An exposed β-strand poses a particular chemical problem: its backbone needs hydrogen-bond partners in the proper register, while its side chains, here a mix of aromatic and charged groups, need compatible neighbours. The target offering this site is a transposase from Bacteroidales.

Target sequence: MLSINGLHNFYYLPELHDMRCKAQRICEIIRGRYHRDPLNGDVYMFMSKDQRKVHMIHYERNAYYLHEKSFIKGYKFMKIERKNDVTVYKIDWKDLVTILETPVITSIRI

Starting minibinder: MIRIYKNKIEITRPGELIELFLDFKKGMADLEVSLLNENGDVLDKDSVFSPIDQVVDMFKQFL

Backbone model:
């Protein structure tokens, strides 16, 4: 269960979309592709290409925690866009709450 | 209900699936807790991957 206490940094990984990746593989990607430390307690977030699922990983006390969030059918997460050409993006707490709690309608049929 | 497989222990409850995957060669376990809707769709899933003894203590809380 994710515990947000304001002492951790939150990062978005814009090029990781494979929701089948588990902790060891995600950590390899964080180290090798994003050049960051997956074991320092920071939270790394990535999103499926269809924006239906978000994964968050963090490491604490010899354990990897992987959280998957989805909205109910008919809704998805908002798209995260960056103006800069950076490989990873730090997420402010306010933006994180907005991303995780604001569903976007996928379609309306009348 | 509890089901025991070769390398997996599974607890099924209304709206909840708890799965403990054991890898004795690596000494690691993966504990997954899924929240399900009435259609069986997974809405939330939390996973903990850690040494077996640490995850077993967490898993006992569901028994």
């Amino acid at each position: 269960m994710l515990s947000i206490n304001g002492l951790h940094n939150f990062y978005y990984l814009p090029e990781l979309h494979d929701m089948r990746c588990k902790a060891q593989r995600i950590c390899e990607i964080i180290r090798g592709r994003y050049h960051r430390d997956p074991l320092n307690g920071d939270v790394y977030m990535f999103m499926s290409k269809d924006q239906r699922k978000v994964h968050m990983i963090h490491y604490e006390r010899n354990a990897y925690y992987l959280h998957e969030k989805s909205f109910i059918k008919g809704y998805k997460f908002m798209k995260i866009e960056r103006k800069n050409d950076v490989t990873v993006y730090k997420i402010d707490w306010k933006d994180l709450v907005t991303i995780l709690e604001t569903p976007v309608i996928t379609s309306i049929r009348i | 209900m509890i089901r025991i497989y070769k390398n997996k222990i599974e607890i099924t409850r209304p709206g909840e699936l708890i799965e403990l995957f054991l890898d004795f060669k690596k000494g690691m376990a993966d504990l997954e807790v899924s929240l399900l809707n009435e259609n069986g769709d997974v809405l939330d899933k939390d996973s903990v991957f850690s040494p077996i003894d640490q995850v077993v203590d967490m898993f006992k809380q569901f028994l």

Every structure and outcome here comes from computational prediction, and no binding was measured.

At the start, the binder's fifth strand runs alongside the target's strand. Binder Leu43, Lys45, Ser47 and Phe49 form backbone hydrogen bonds with target Ser70, Glu68, Leu66 and Tyr64, respectively. Each design makes replacements in the parent sequence, meaning the best binder so far.

Problem: What does M1G/D44E, in the first and fifth strands, do?

Solution: It is predicted to be advantageous and becomes the parent sequence. Binder position 1 has no lasting target contact before or after. Asp44 forms a salt bridge with target Lys69, whereas the longer Glu44 only grazes target Glu68 and Lys69. These contacts do not explain the gain.

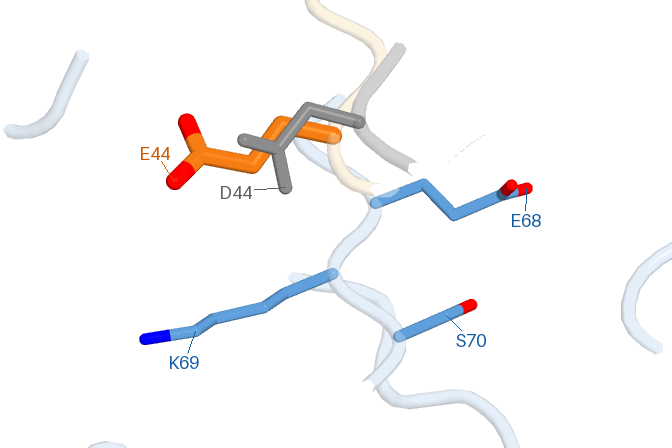
D44E beside target Glu68, Lys69 and Ser70, with the old side chain gray, the new one orange and target residues blue. Here and below, any dashes link polar atoms that lie close in one sampled model; the text goes by what most predictions agree on, which may be fewer bonds.

Problem: How does D46T/V48F, midway along the fifth strand, fare?

Solution: The pair is predicted to be severely damaging. In the parent sequence, Asp46 hydrogen-bonds to target His67 and Val48 rests against target Tyr65. The new design cannot be placed reliably on the target. A lost carboxylate or crowding by phenylalanine could be responsible.

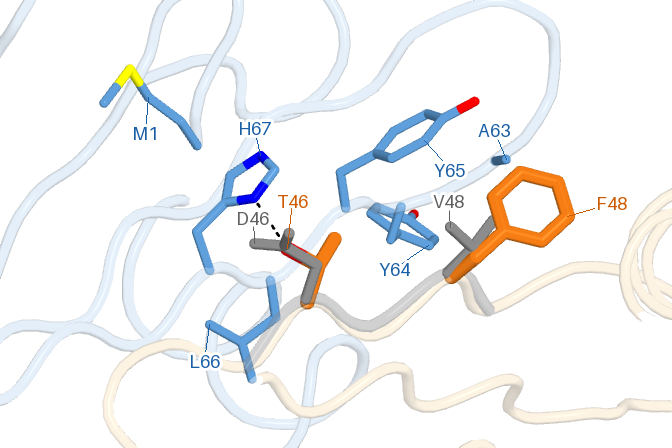
D46T/V48F with the target strand from Ala63 to His67.

Problem: What follows from D46P/F49Y in the same strand?

Solution: This design is predicted to be damaging. Pro46 gives up the hydrogen bond to target His67, merely brushing it and Leu66. Tyr49 keeps phenylalanine's backbone pairing and its packing against target Gln24 and Tyr64. Proline generally suits strands poorly, but its effect is not isolated here.

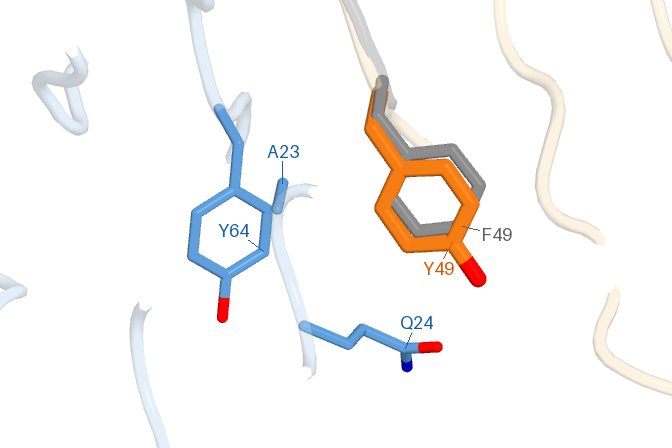
F49Y near target Ala23, Gln24 and Tyr64.

Problem: What happens with the adjacent replacements S47F/V48L?

Solution: They are predicted to be highly damaging. Ser47 originally pairs with the backbone of target Leu66, and Val48 lies against target Tyr65. With both enlarged, no dependable binding arrangement emerges, perhaps because these shapes fit poorly between the paired strands' other side chains.

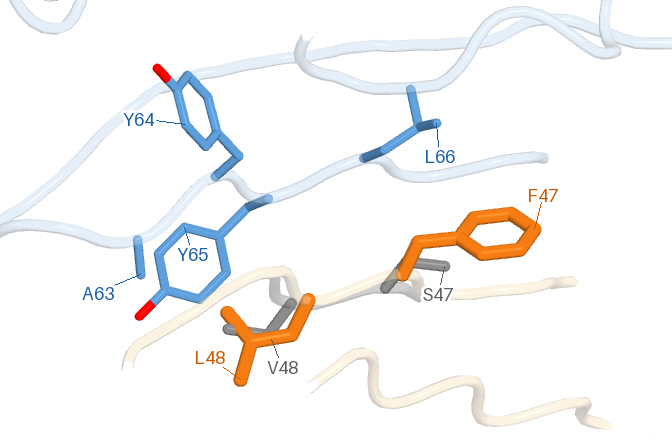
S47F/V48L alongside target Tyr64, Tyr65 and Leu66.

Problem: How does the start of the fifth strand respond to L43I/E44K?

Solution: The change is predicted to be damaging. Ile43 retains the backbone bond to target Ser70 but loses leucine's packing against target Ile72. Lys44 grazes target Glu68 and no longer reaches Lys69. Altered branching or the reversed charge near that lysine may contribute.

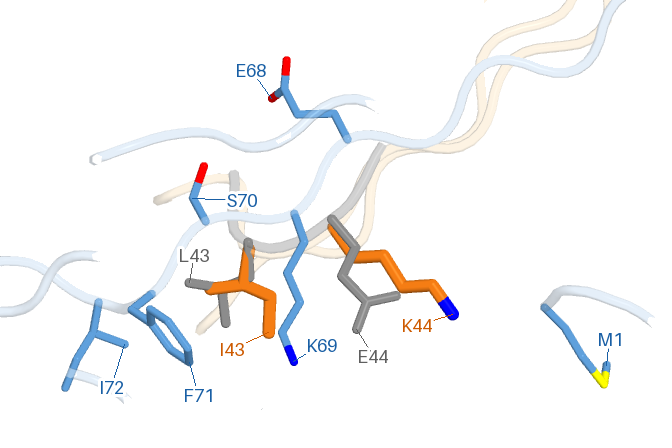
L43I/E44K with target Glu68, Lys69, Ser70 and Ile72.

Problem: What about L43H/S50W, at opposite ends of that strand?

Solution: It is predicted to be severely damaging. The parent sequence sets Leu43 against target Ile72 and little Ser50 against target Ala63. This design yields no trustworthy complex, so histidine's polarity and tryptophan's bulk remain only possible causes.

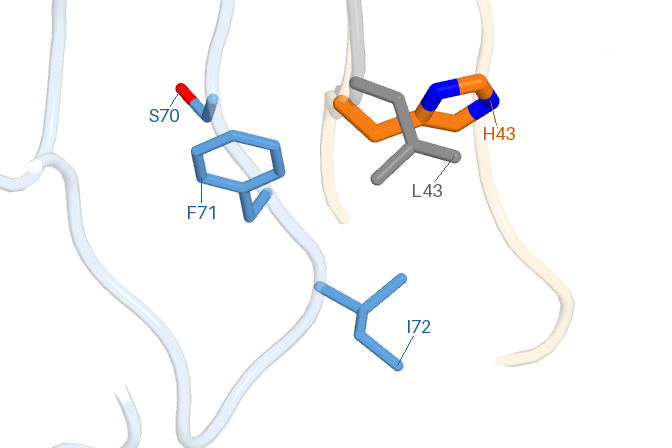
L43H near target Ser70, Phe71 and Ile72.

Problem: What comes of V42H/F49M, which alters a loop and the fifth strand?

Solution: The combination is predicted to be damaging. Val42 lightly touches target Glu68 and Ser70, and His42 only Ser70. Met49 keeps its contacts with target Tyr64 but trades Gln24 for Ala23. Binder Glu44 and Asp46 gain packing on target Lys69 and His67, yet losing the aromatic ring may cost more.

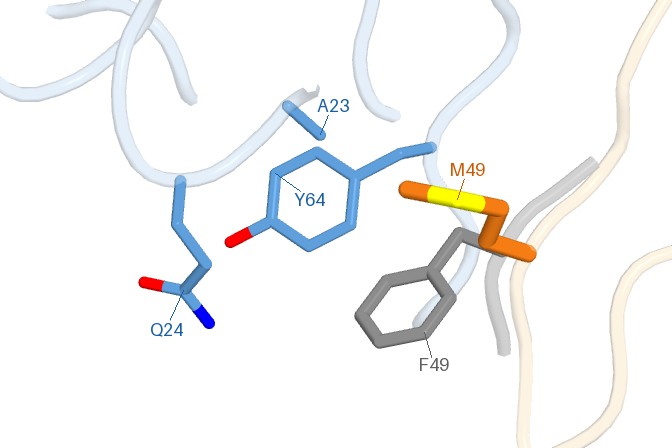
F49M among target Ala23, Gln24 and Tyr64.

Problem: How does S47M/F49T compare with the parent sequence?

Solution: It is predicted to be damaging. Both positions keep their backbone bonds, Met47 adds packing against target Leu66, and binder Asp46 gains a hydrogen bond to the backbone of target Met1. However, the smaller Thr49 touches target Tyr64 without reaching Gln24, a loss that may outweigh those gains.

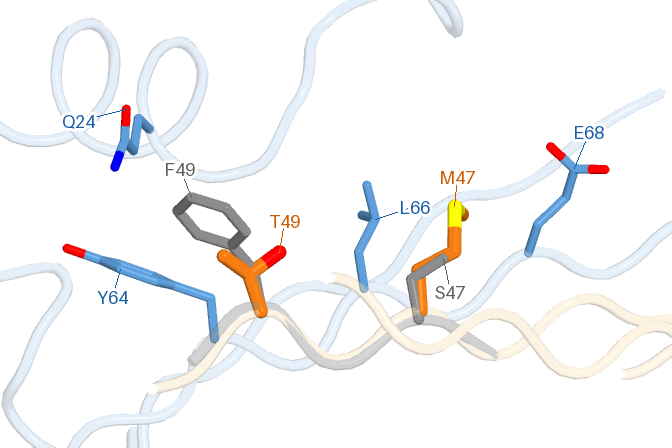
S47M/F49T with target Gln24, Tyr64 and Leu66.

Problem: What does Q54L, in the binder's first helix, do alone?

Solution: This replacement is predicted to be highly damaging. Gln54 hydrogen-bonds to the backbone of target Arg61, which leucine's side chain cannot do. No convincing complex is found, suggesting that this bond helps secure one end of the interface.

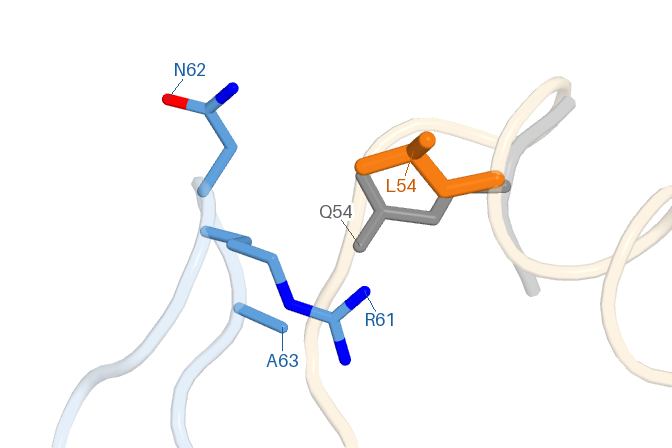
Q54L beside target Arg61, Asn62 and Ala63.

Problem: What is the effect of L43D/F49M?

Solution: The design is predicted to be severely damaging. Leu43 previously packs against target Ile72, and Phe49 against target Gln24 and Tyr64; now the binder's placement is uncertain. Since Met49 allowed a complex earlier, a charge beside nonpolar Ile72 is a plausible, unproven culprit.

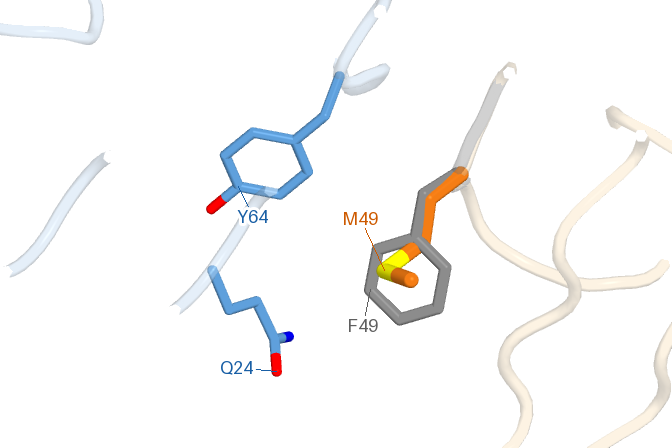
F49M with target Gln24 and Tyr64.

Problem: How does the fifth strand take K45H/V48W?

Solution: These replacements are predicted to be strongly damaging. Lys45 pairs with and lies against target Glu68, while Val48 meets target Tyr65. No reliable arrangement survives the change. Histidine lacks lysine's reach and steady charge, and tryptophan may be too large.

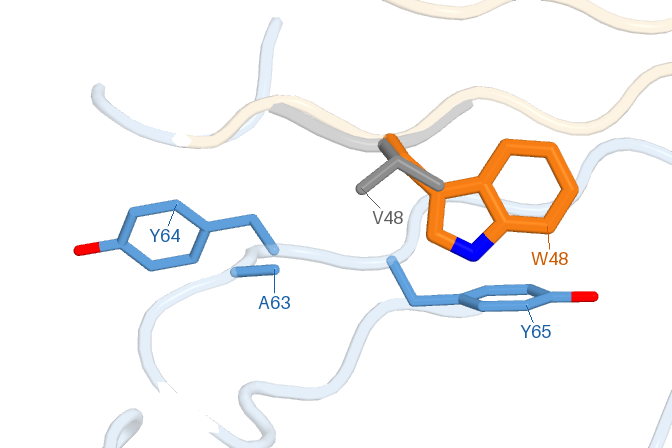
V48W near target Ala63, Tyr64 and Tyr65.

Problem: What results from combining L43I/F49Y?

Solution: Together they are predicted to be damaging. Ile43 again keeps its backbone bond but loses target Ile72, while Tyr49 preserves the contacts with target Gln24 and Tyr64. This points toward leucine's shape mattering, although a cost from tyrosine's hydroxyl cannot be excluded.

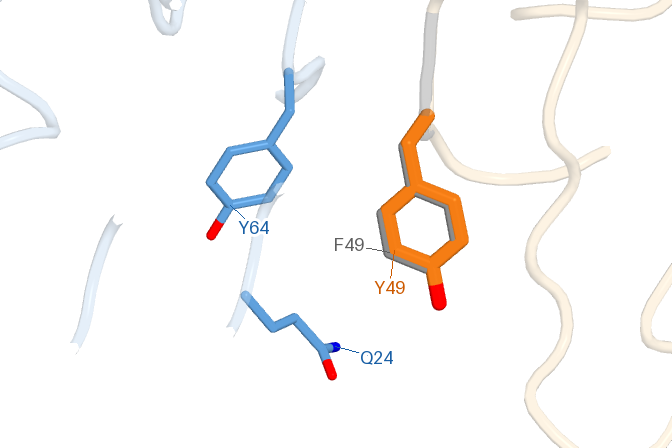
F49Y beside target Gln24 and Tyr64.

Problem: Where does L43A/K45L lead?

Solution: It is predicted to be damaging. The backbone bonds persist, but Ala43 no longer packs against target Ile72, nor Leu45 against target Glu68. Side chains apparently add something that strand pairing alone does not supply.

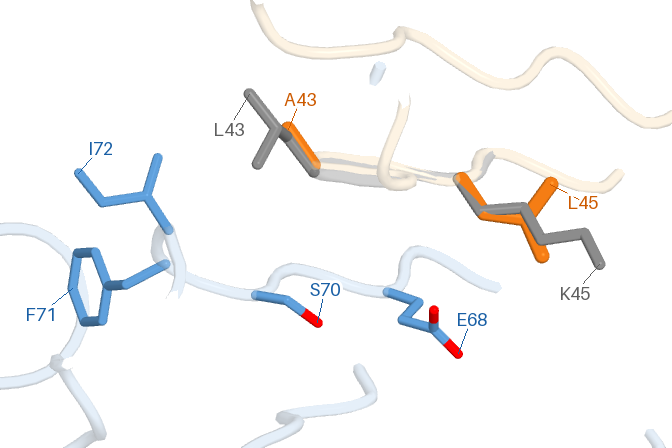
L43A/K45L with target Glu68, Ser70 and Ile72.

Problem: What does S47N do by itself?

Solution: It is predicted to be severely damaging. Ser47 bonds to target Leu66 through its backbone, yet with asparagine the binder has no dependable placement. Size alone is an unlikely reason, since Met47 kept that bond. Asparagine's weak preference for strands may matter.

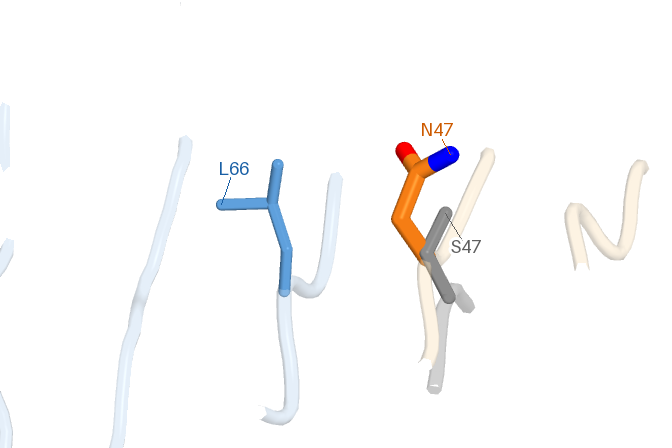
S47N laid onto the parent's pose, beside target Leu66.

Problem: What does K45R do by itself?

Solution: It is predicted to be advantageous and joins the parent sequence. Lys45 lies against target Glu68; Arg45 keeps the backbone bond to that residue and adds a salt bridge. Its longer reach and broad guanidinium group probably suit the carboxylate better.

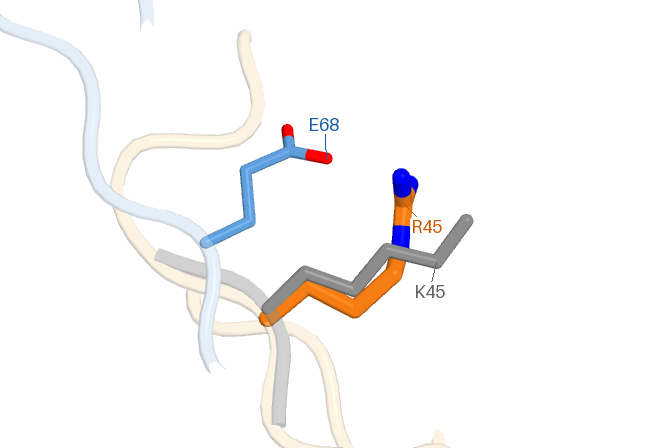
K45R beside target Glu68.

Problem: How does L35Q/P51K, in the fourth and fifth strands, fare?

Solution: The pair is predicted to be advantageous and is carried forward. Binder position 35 has no persistent target contact either way. Pro51 skims target Asn62, whereas Lys51 makes no lasting contact. The contacts leave this gain unexplained.

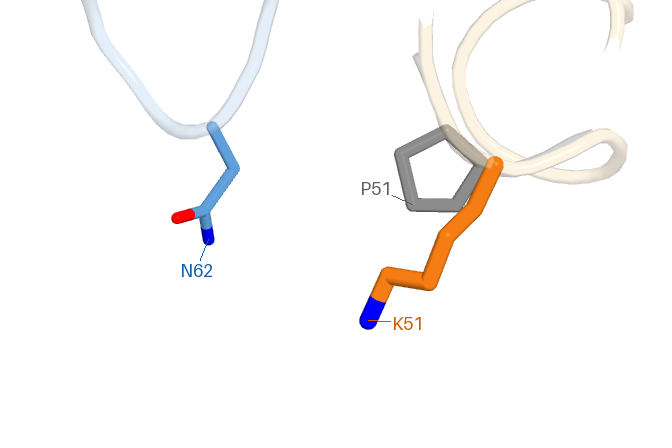
P51K near target Asn62.

The best design overall carries M1G/L35Q/D44E/K45R/P51K, a set predicted to be highly advantageous relative to the start. Its interface is modelled with confidence and includes a salt bridge from binder Glu44 to target Lys69.

Final sequence: GIRIYKNKIEITRPGELIELFLDFKKGMADLEVSQLNENGDVLERDSVFSKIDQVVDMFKQFL

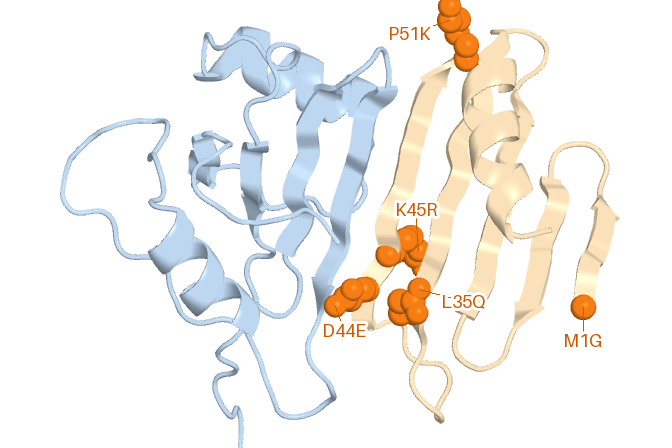
The whole final complex, with the target pale blue, the binder pale orange and side chains that differ from the start as orange spheres.

For this target, the predictions favor a binder strand whose positions 43, 45, 47 and 49 pair with the backbone of target Ser70, Glu68, Leu66 and Tyr64. They favor leucine at 43 against target Ile72, an acid at 44 near target Lys69, arginine at 45 for target Glu68, and phenylalanine at 49 against target Gln24 and Tyr64. The best design also keeps compact Ser47, Val48 and Ser50, along with hydrogen bonds from Asp46 to target His67 and from Gln54 to the backbone of target Arg61.

The clearest replacements to avoid, each tested alone, are asparagine at 47 and leucine at 54. Paired replacements argue more tentatively against bulkier residues at 48 and 50, threonine or proline at 46, and giving up binder Leu43, Phe49 or the positive charge at 45.